A minibinder against a Bacteroidota DNA repair protein

The surface this binder covers lies on a DNA repair protein from Bacteroidota, shown here as what may be a single domain. It takes in a hydrophobic patch formed by helices and rimmed with charged side chains, along with a neighbouring β-strand. The binder has 63 residues, with three helices and a strand. Nobody has measured binding here; every structure and outcome is computed.

Target sequence: MTQLNLQSLFKVSEVEIIYRNKTPYQDRIQITKSTTAYEILRQSWDENRMELVEQFKILLLDQKNNCLAISDIATGGMSACIADPKLIFATALKARATGIILAHNHPSSNLQPSEADKILTRKIKEGGKLLDIAILDHLIVTPQNYYSFADEGCMPG

Starting binder: SEEEVIIEILEMLTPEELFDLIEFKLARLAREGSENTYKAIKLAKEVLRERGIKVKVYFEIDQ

The predicted pose of the binder on its target:
């Protein structure tokens, strides 16, 4: 262990930069377009629940847009699904994600985003700037199709 | 405040997850020098300190 002599910079014991990703890289899919994101989501989504309840999930991405994980964030019951931005960002930080794709289903199969969807997307994108986490897209998914905020030019600012 | 929001998020992490976050952000800080990355490290150390854990950060230059 070596301690540097600059007091303000090196009044510390040790920095070990440890690359801990020893899991084989076999299932990472690079997401370069919305169709790829939809395919991942459709494979991971429980088909029996997709038409019954509203669920909110996120895709967690690294700096090269490889998909690190998919995480379940919220499940709605009788009321609309409310995704907690703090939970989204905590999950992303735990995963070392630098990018996020938001996703939720409409059991009705209506692909149009609601005003609540648009407001939430803006709120999450603004929060991501505080943590250097990019919000790349928001997909509304059904078993047959999807709507992409990014493809439709509707991602906030 | 922005710092309060960040602290609330960081408080959802375990100490081990906060150690990992600090390591990841330090690597990114060396590459990019972002003010937000620096702030996140500082606040993560503060969250650990409130939990009774003092974090010291080294930079090894002989390796």
């Amino acid at each position: 262990m070596t301690q540097l002599n600059l007091q303000s910079l090196f009044k510390v014991s040790e920095v070990e930069i440890i690359y801990r990703n020893k899991t084989p890289y076999q299932d990472r899919i690079q997401i370069t377009k919305s169709t790829t994101a939809y395919e991942i989501l459709r494979q991971s989504w429980d088909e029996n629940r997709m038409e019954l309840v509203e669920q909110f999930k996120i895709l967690l991405l690294d700096q090269k847009n490889n998909c690190l994980a998919i995480s379940d964030i919220a499940t709605g019951g009788m009321s609309a699904c409310i995704a907690d931005p703090k939970l989204i960002f905590a999950t992303a930080l735990k995963a070392r994600a630098t990018g996020i794709i938001l996703a939720h289903n409409h059991p009705s199969s209506n692909l149009q985003p609601s005003e609540a969807d648009k407001i939430l997307t803006r709120k999450i994108k603004e929060g991501g700037k505080l943590l250097d986490i990019a919000i790349l897209d928001h997909l509304i998914v059904t078993p047959q199709n999807y709507y992409s905020f990014a493809d439709e030019g509707c991602m906030p600012g | 405040s922005e710092e309060e929001v960040i602290i609330e998020i960081l408080e959802m992490l375990t100490p081990e997850e906060l150690f990992d976050l600090i390591e990841f952000k330090l690597a990114r800080l060396a590459r990019e020098g972002s003010e937000n990355t620096y702030k996140a490290i500082k606040l993560a150390k503060e969250v650990l300190r409130e939990r009774g854990i003092k974090v010291k950060v080294y930079f090894e230059i002989d390796q």

At the outset, the binder's first helix lies across the target's Lys86, Phe89, Ala90, Leu130 and Leu131. Its second helix reaches the target's Leu93, Lys94, Arg96 and Ile17, and the start of its third meets Asp132. Each trial is compared with the current lead, initially this starting design.

In trial 1, F24Q with K56Y is a large predicted loss for binding. The binder's Phe24, in the second helix, rests against the target's Arg96 and Thr98, while Lys56 on the binder's strand only grazes Glu14. The variant cannot be placed reliably. Losing the aromatic ring at 24 could explain this, but neither mutation is tested alone.

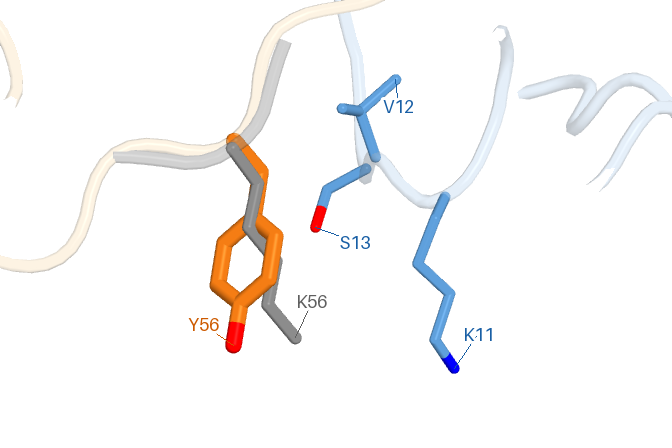
K56Y overlaid on the earlier pose near the target's Lys11, Val12 and Ser13, with the old side chain gray, the new one orange and target residues blue. These views use one predicted model apiece and draw its polar contacts as dashes; the text counts only contacts that most of the models share.

Trial 2 makes R28K, and the variant is predicted to bind about as well as the current lead. From the second helix, Arg28 hydrogen-bonds to the backbone of the target's Asp132, which lysine hardly reaches. The binder's Glu32 also loses its hydrogen bond to the target's Gln63. Neither bond seems essential, and arginine stays.

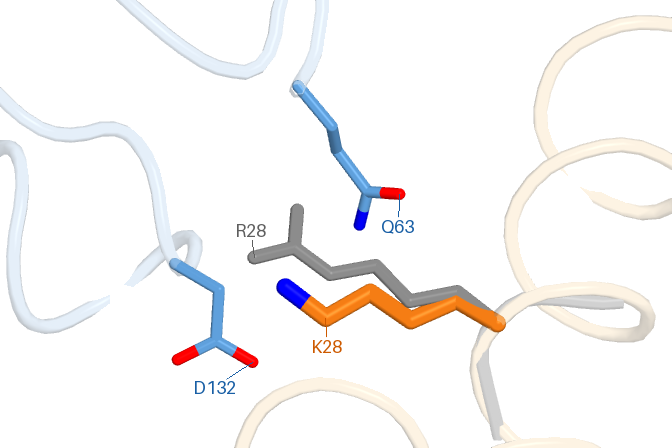
R28K with the target's Gln63 and Asp132.

If L13I is made, as in trial 3, binding is expected to be much poorer. Leu13, in the loop after the binder's first helix, sits against the target's Ala90 and Lys94, and with isoleucine no dependable pose emerges. The two residues are equally large, so branching closer to the backbone probably spoils the fit.

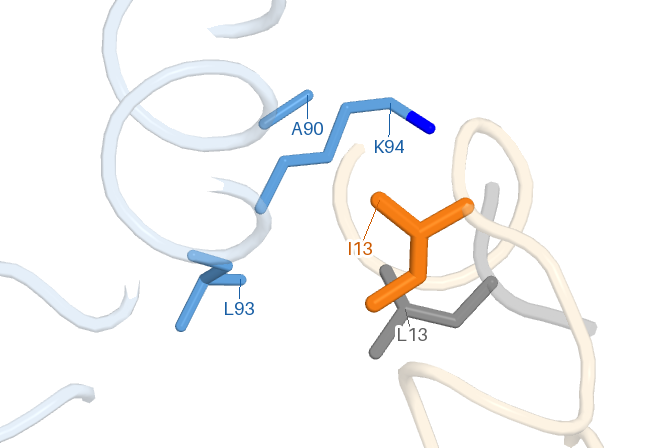
L13I with the target's Ala90, Leu93 and Lys94.

Trial 4, I9D with R31S, is a heavy loss for predicted binding. Ile9 in the first helix nestles among the target's Lys86, Phe89 and Ala90, whereas Arg31 in the second just brushes the target's Gln63. The variant finds no settled position. Burying a carboxylate in a hydrophobic patch is the likelier cause, though the pair is not separated.

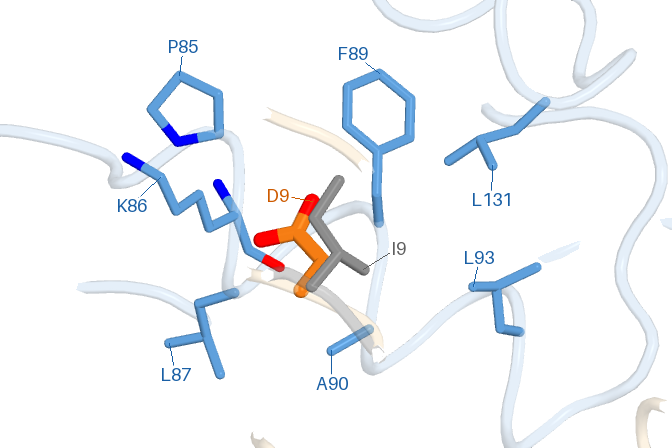
I9D overlaid on the earlier pose, near target residues including Lys86, Phe89 and Ala90.

As a variant of the current lead, D20K in trial 5 is a stronger predicted binder. Asp20 in the second helix forms a salt bridge with the target's Arg96, and lysine instead lies against that arginine, bringing like charges close. Elsewhere, the binder's Tyr58 gains a backbone hydrogen bond with the target's Tyr19. Side-chain packing and better strand pairing may outweigh the repulsion, but charge alone would suggest the opposite result. D20K is carried forward.

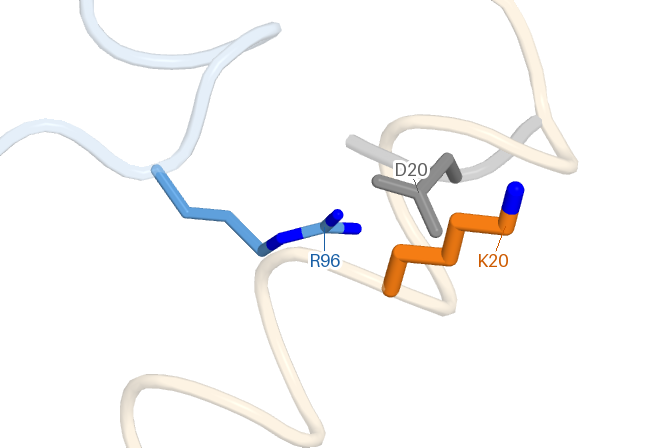
D20K with the target's Arg96.

With T37I in trial 6, binding is expected to be far poorer. Thr37, early in the third helix, hydrogen-bonds to the target's Asp132 through both backbone and side chain. Isoleucine keeps the backbone bond but sets a bulkier, nonpolar group against the aspartate, which probably suits it badly. The binder's Tyr58 also loses its bond to Tyr19, and a new contact from Leu13 to the target's Leu93 does not compensate.

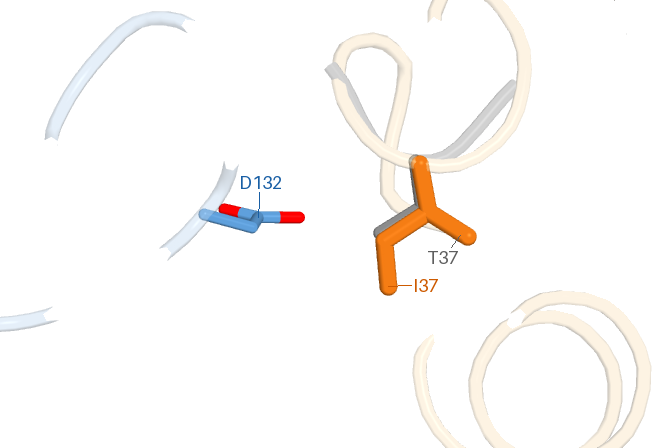
T37I with the target's Asp132.

I22A, in trial 7, is a large computed loss for binding. Ile22 in the second helix leans on Ile17 of the target's strand, and the alanine variant has no reliable placement. A methyl group is presumably too small to maintain this hydrophobic contact.

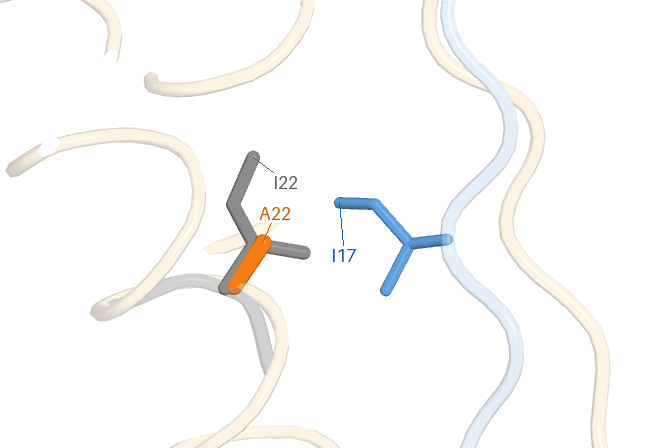
I22A overlaid on the earlier pose beside the target's Ile17.

Trial 8's L10I variant is a much weaker predicted binder than the current lead. Leu10 in the first helix makes only glancing contact with the target's Leu93, yet isoleucine leaves the pose uncertain. So small a contact does not explain the result; the binder's own packing may be disturbed.

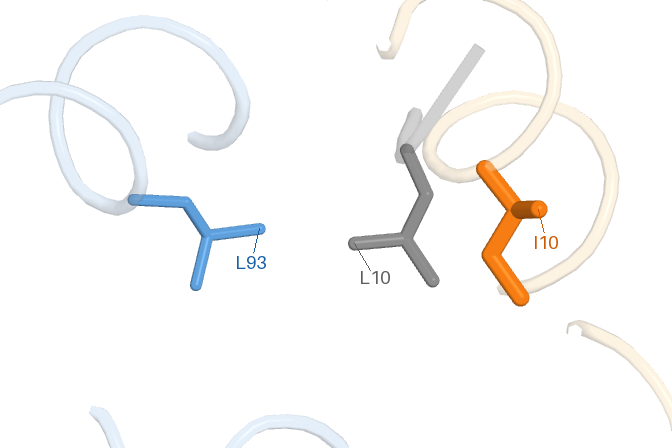
L10I with the target's Leu93.

If E2D and E17R are made together, in trial 9, binding is expected to be much worse. Glu2 in the first helix touches the target's Leu130, and Glu17 in the second lies along Lys94. No convincing complex forms in the model. Arginine would put a positive charge beside that lysine, though this trial cannot apportion the blame.

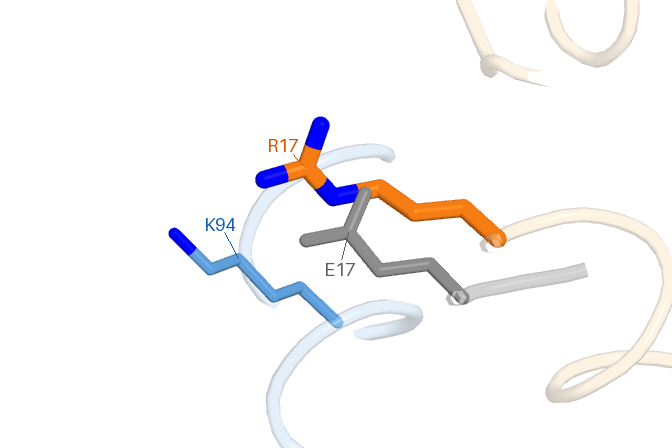
E17R with the target's Lys94.

In trial 10, F19Y with T37S is predicted to be binding-neutral. Tyrosine at 19, in the second helix, covers the target's Val15 and Ile17 just as phenylalanine does. Serine at 37 gives up threonine's hydrogen bonds to Asp132, but the binder's Asn36 gains one, and both it and Arg28 close in on the aspartate. A small polar residue thus seems tolerable at 37, with neighbours filling in. Neither mutation is kept.

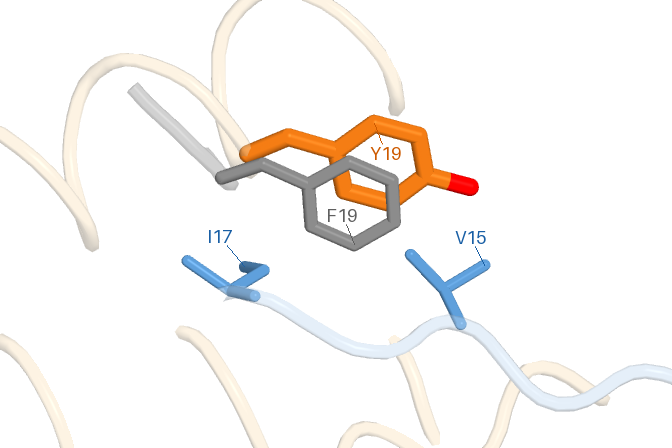
F19Y with the target's Val15 and Ile17.

Trial 11 makes F59I, giving a variant modelled as about as effective as the current lead. Phe59 on the binder's strand rests against the target's Tyr19, while isoleucine makes no consistent contact. The ring apparently contributes little, though it is retained.

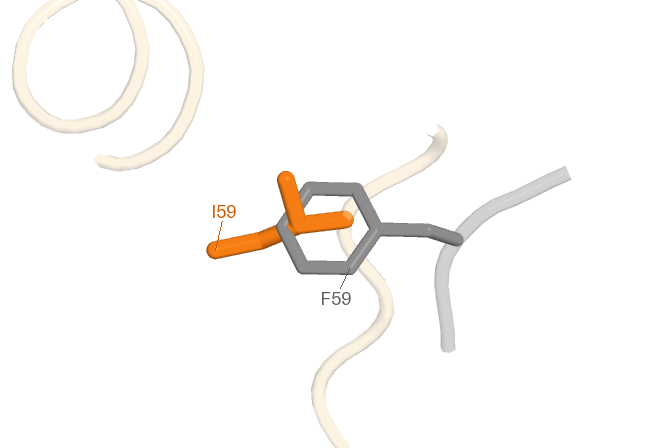
F59I, with no target residue near enough to be drawn.

If F24P and R51E are made, in trial 12, binding is expected to be far poorer. Phe24 again loses the ring that meets the target's Arg96 and Thr98, while Arg51 in the third helix only skims the target's Phe10. The variant cannot be docked with any certainty. Proline may also distort the second helix, but the charge reversal could contribute too.

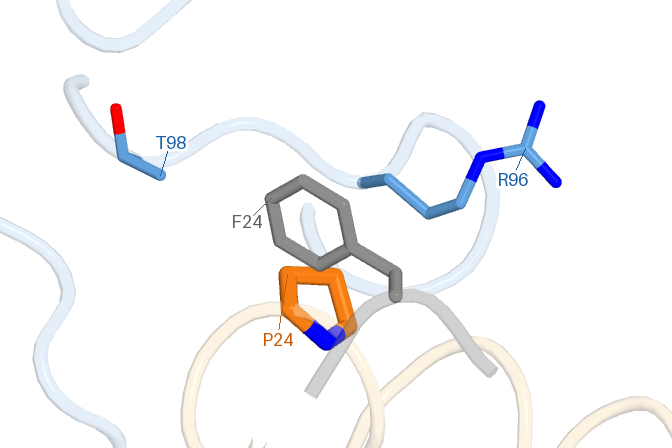
F24P overlaid on the earlier pose beside the target's Arg96 and Thr98.

E8Q, in trial 13, is neutral for predicted binding. Glu8 in the first helix forms a salt bridge with the target's Lys86. Glutamine lies against the same lysine and hydrogen-bonds to it, so a polar partner seems sufficient. Glutamate stays.

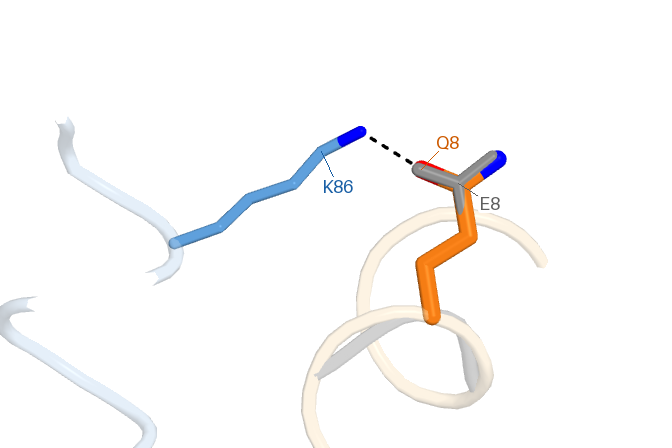
E8Q with the target's Lys86.

As a variant of the current lead, V5F with K25Y in trial 14 is a stronger predicted binder. Val5 in the first helix has no steady contact, but phenylalanine reaches the target's Lys86, Phe89 and Leu130. In the second helix, Tyr25 preserves lysine's hydrogen bond to the backbone of the target's Leu131 and adds packing against Leu93 and Leu131. The binder's Ile6 also gains contact with Leu130, and Arg28 with Asp132. Fuller coverage of the hydrophobic patch is the likely reason, though neither ring can be credited alone. Both are carried forward.

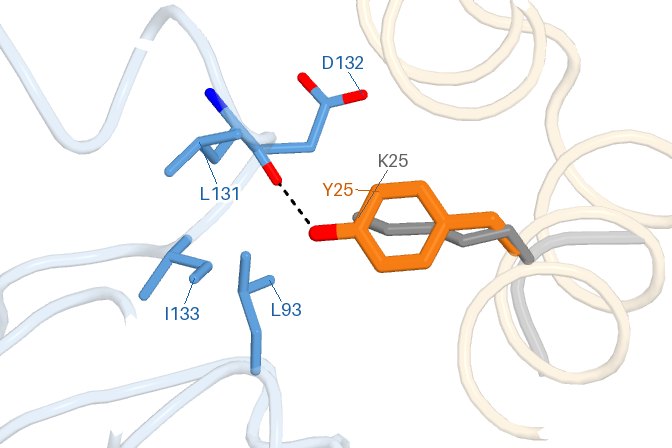
K25Y with the target's Leu93, Leu131, Asp132 and Ile133.

With R49K and F59V in trial 15, binding is expected to be comparable. Neither residue at 49, in the third helix, engages the target steadily, and both phenylalanine and valine at 59 only graze Tyr19. The binder's Asp62 gains a salt bridge to the target's Arg20 without evident benefit. The current lead stands.

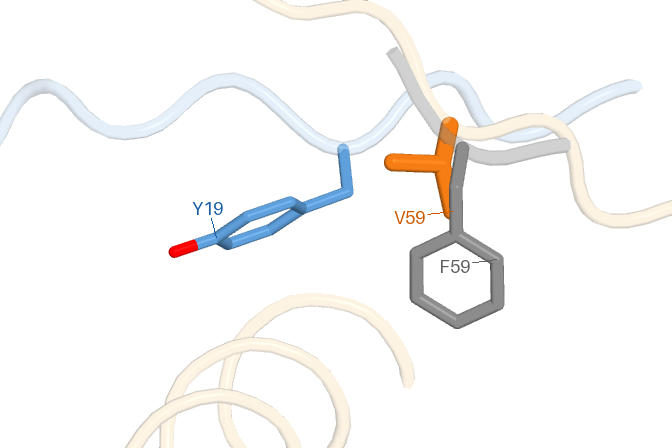
F59V with the target's Tyr19.

E2D alone, in trial 16, is predicted to be binding-neutral. Aspartate touches the target's Leu130 as glutamate does, and is not adopted. This points to E17R as the problem in trial 9, although the lead has changed since then.

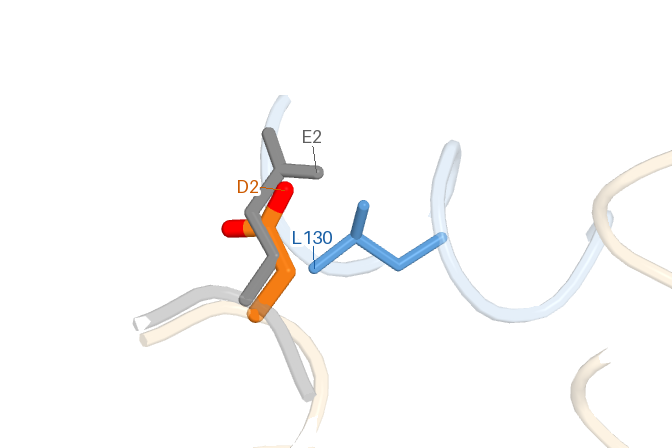
E2D with the target's Leu130.

Trial 17 makes A40T, a stronger predicted binder than the current lead. Ala40 in the third helix has no consistent contact, while threonine just reaches the target's Leu130 and Leu131. It may fill a small gap, but such light contact does not fully explain the gain. The mutation is kept.

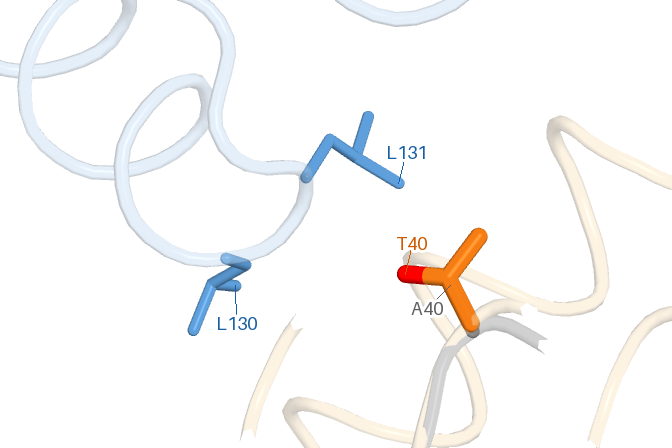
A40T with the target's Leu130 and Leu131.

The best design overall carries V5F, D20K, K25Y and A40T. It is predicted to bind far better than the start, with a confidently modelled interface.

Final binder: SEEEFIIEILEMLTPEELFKLIEFYLARLAREGSENTYKTIKLAKEVLRERGIKVKVYFEIDQ

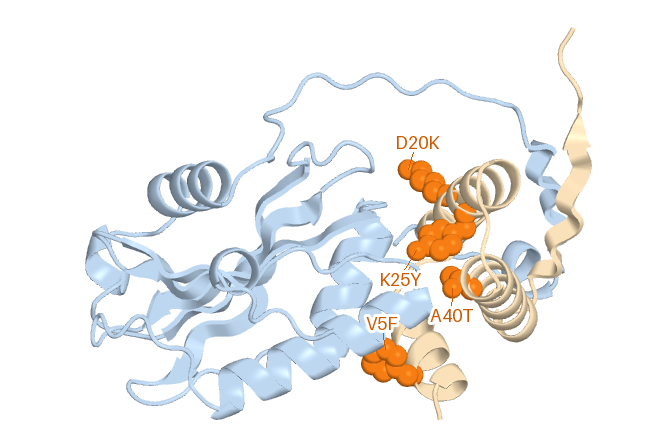
The final complex, with the target pale blue, the binder pale orange and the side chains that differ from the start as orange spheres.

The predictions favor a binder that fills the hydrophobic patch around the target's Phe89, Ala90, Leu93, Leu130 and Leu131. That means aromatic rings at binder positions 5 and 25, tested only together, with isoleucine at 9, leucine at 10 and 13, and threonine over alanine at 40. Ile22 and an aromatic residue at 19 cover the target's strand near Val15 and Ile17, while binder residues 54 to 58 pair with that strand through the backbone. Beside the target's Arg96, the models prefer lysine to aspartate at 20, and probably need Phe24. The target's Asp132 is best met by a small polar residue at 37, and Lys94 probably by glutamate at 17. Binder positions 2, 8, 28, 49 and 59 tolerate the substitutions tried. The changes to avoid, on these predictions, are isoleucine at 10, 13 or 37 and a smaller side chain at 22, and probably also a buried charge at 9, arginine at 17 and glutamine or proline at 24.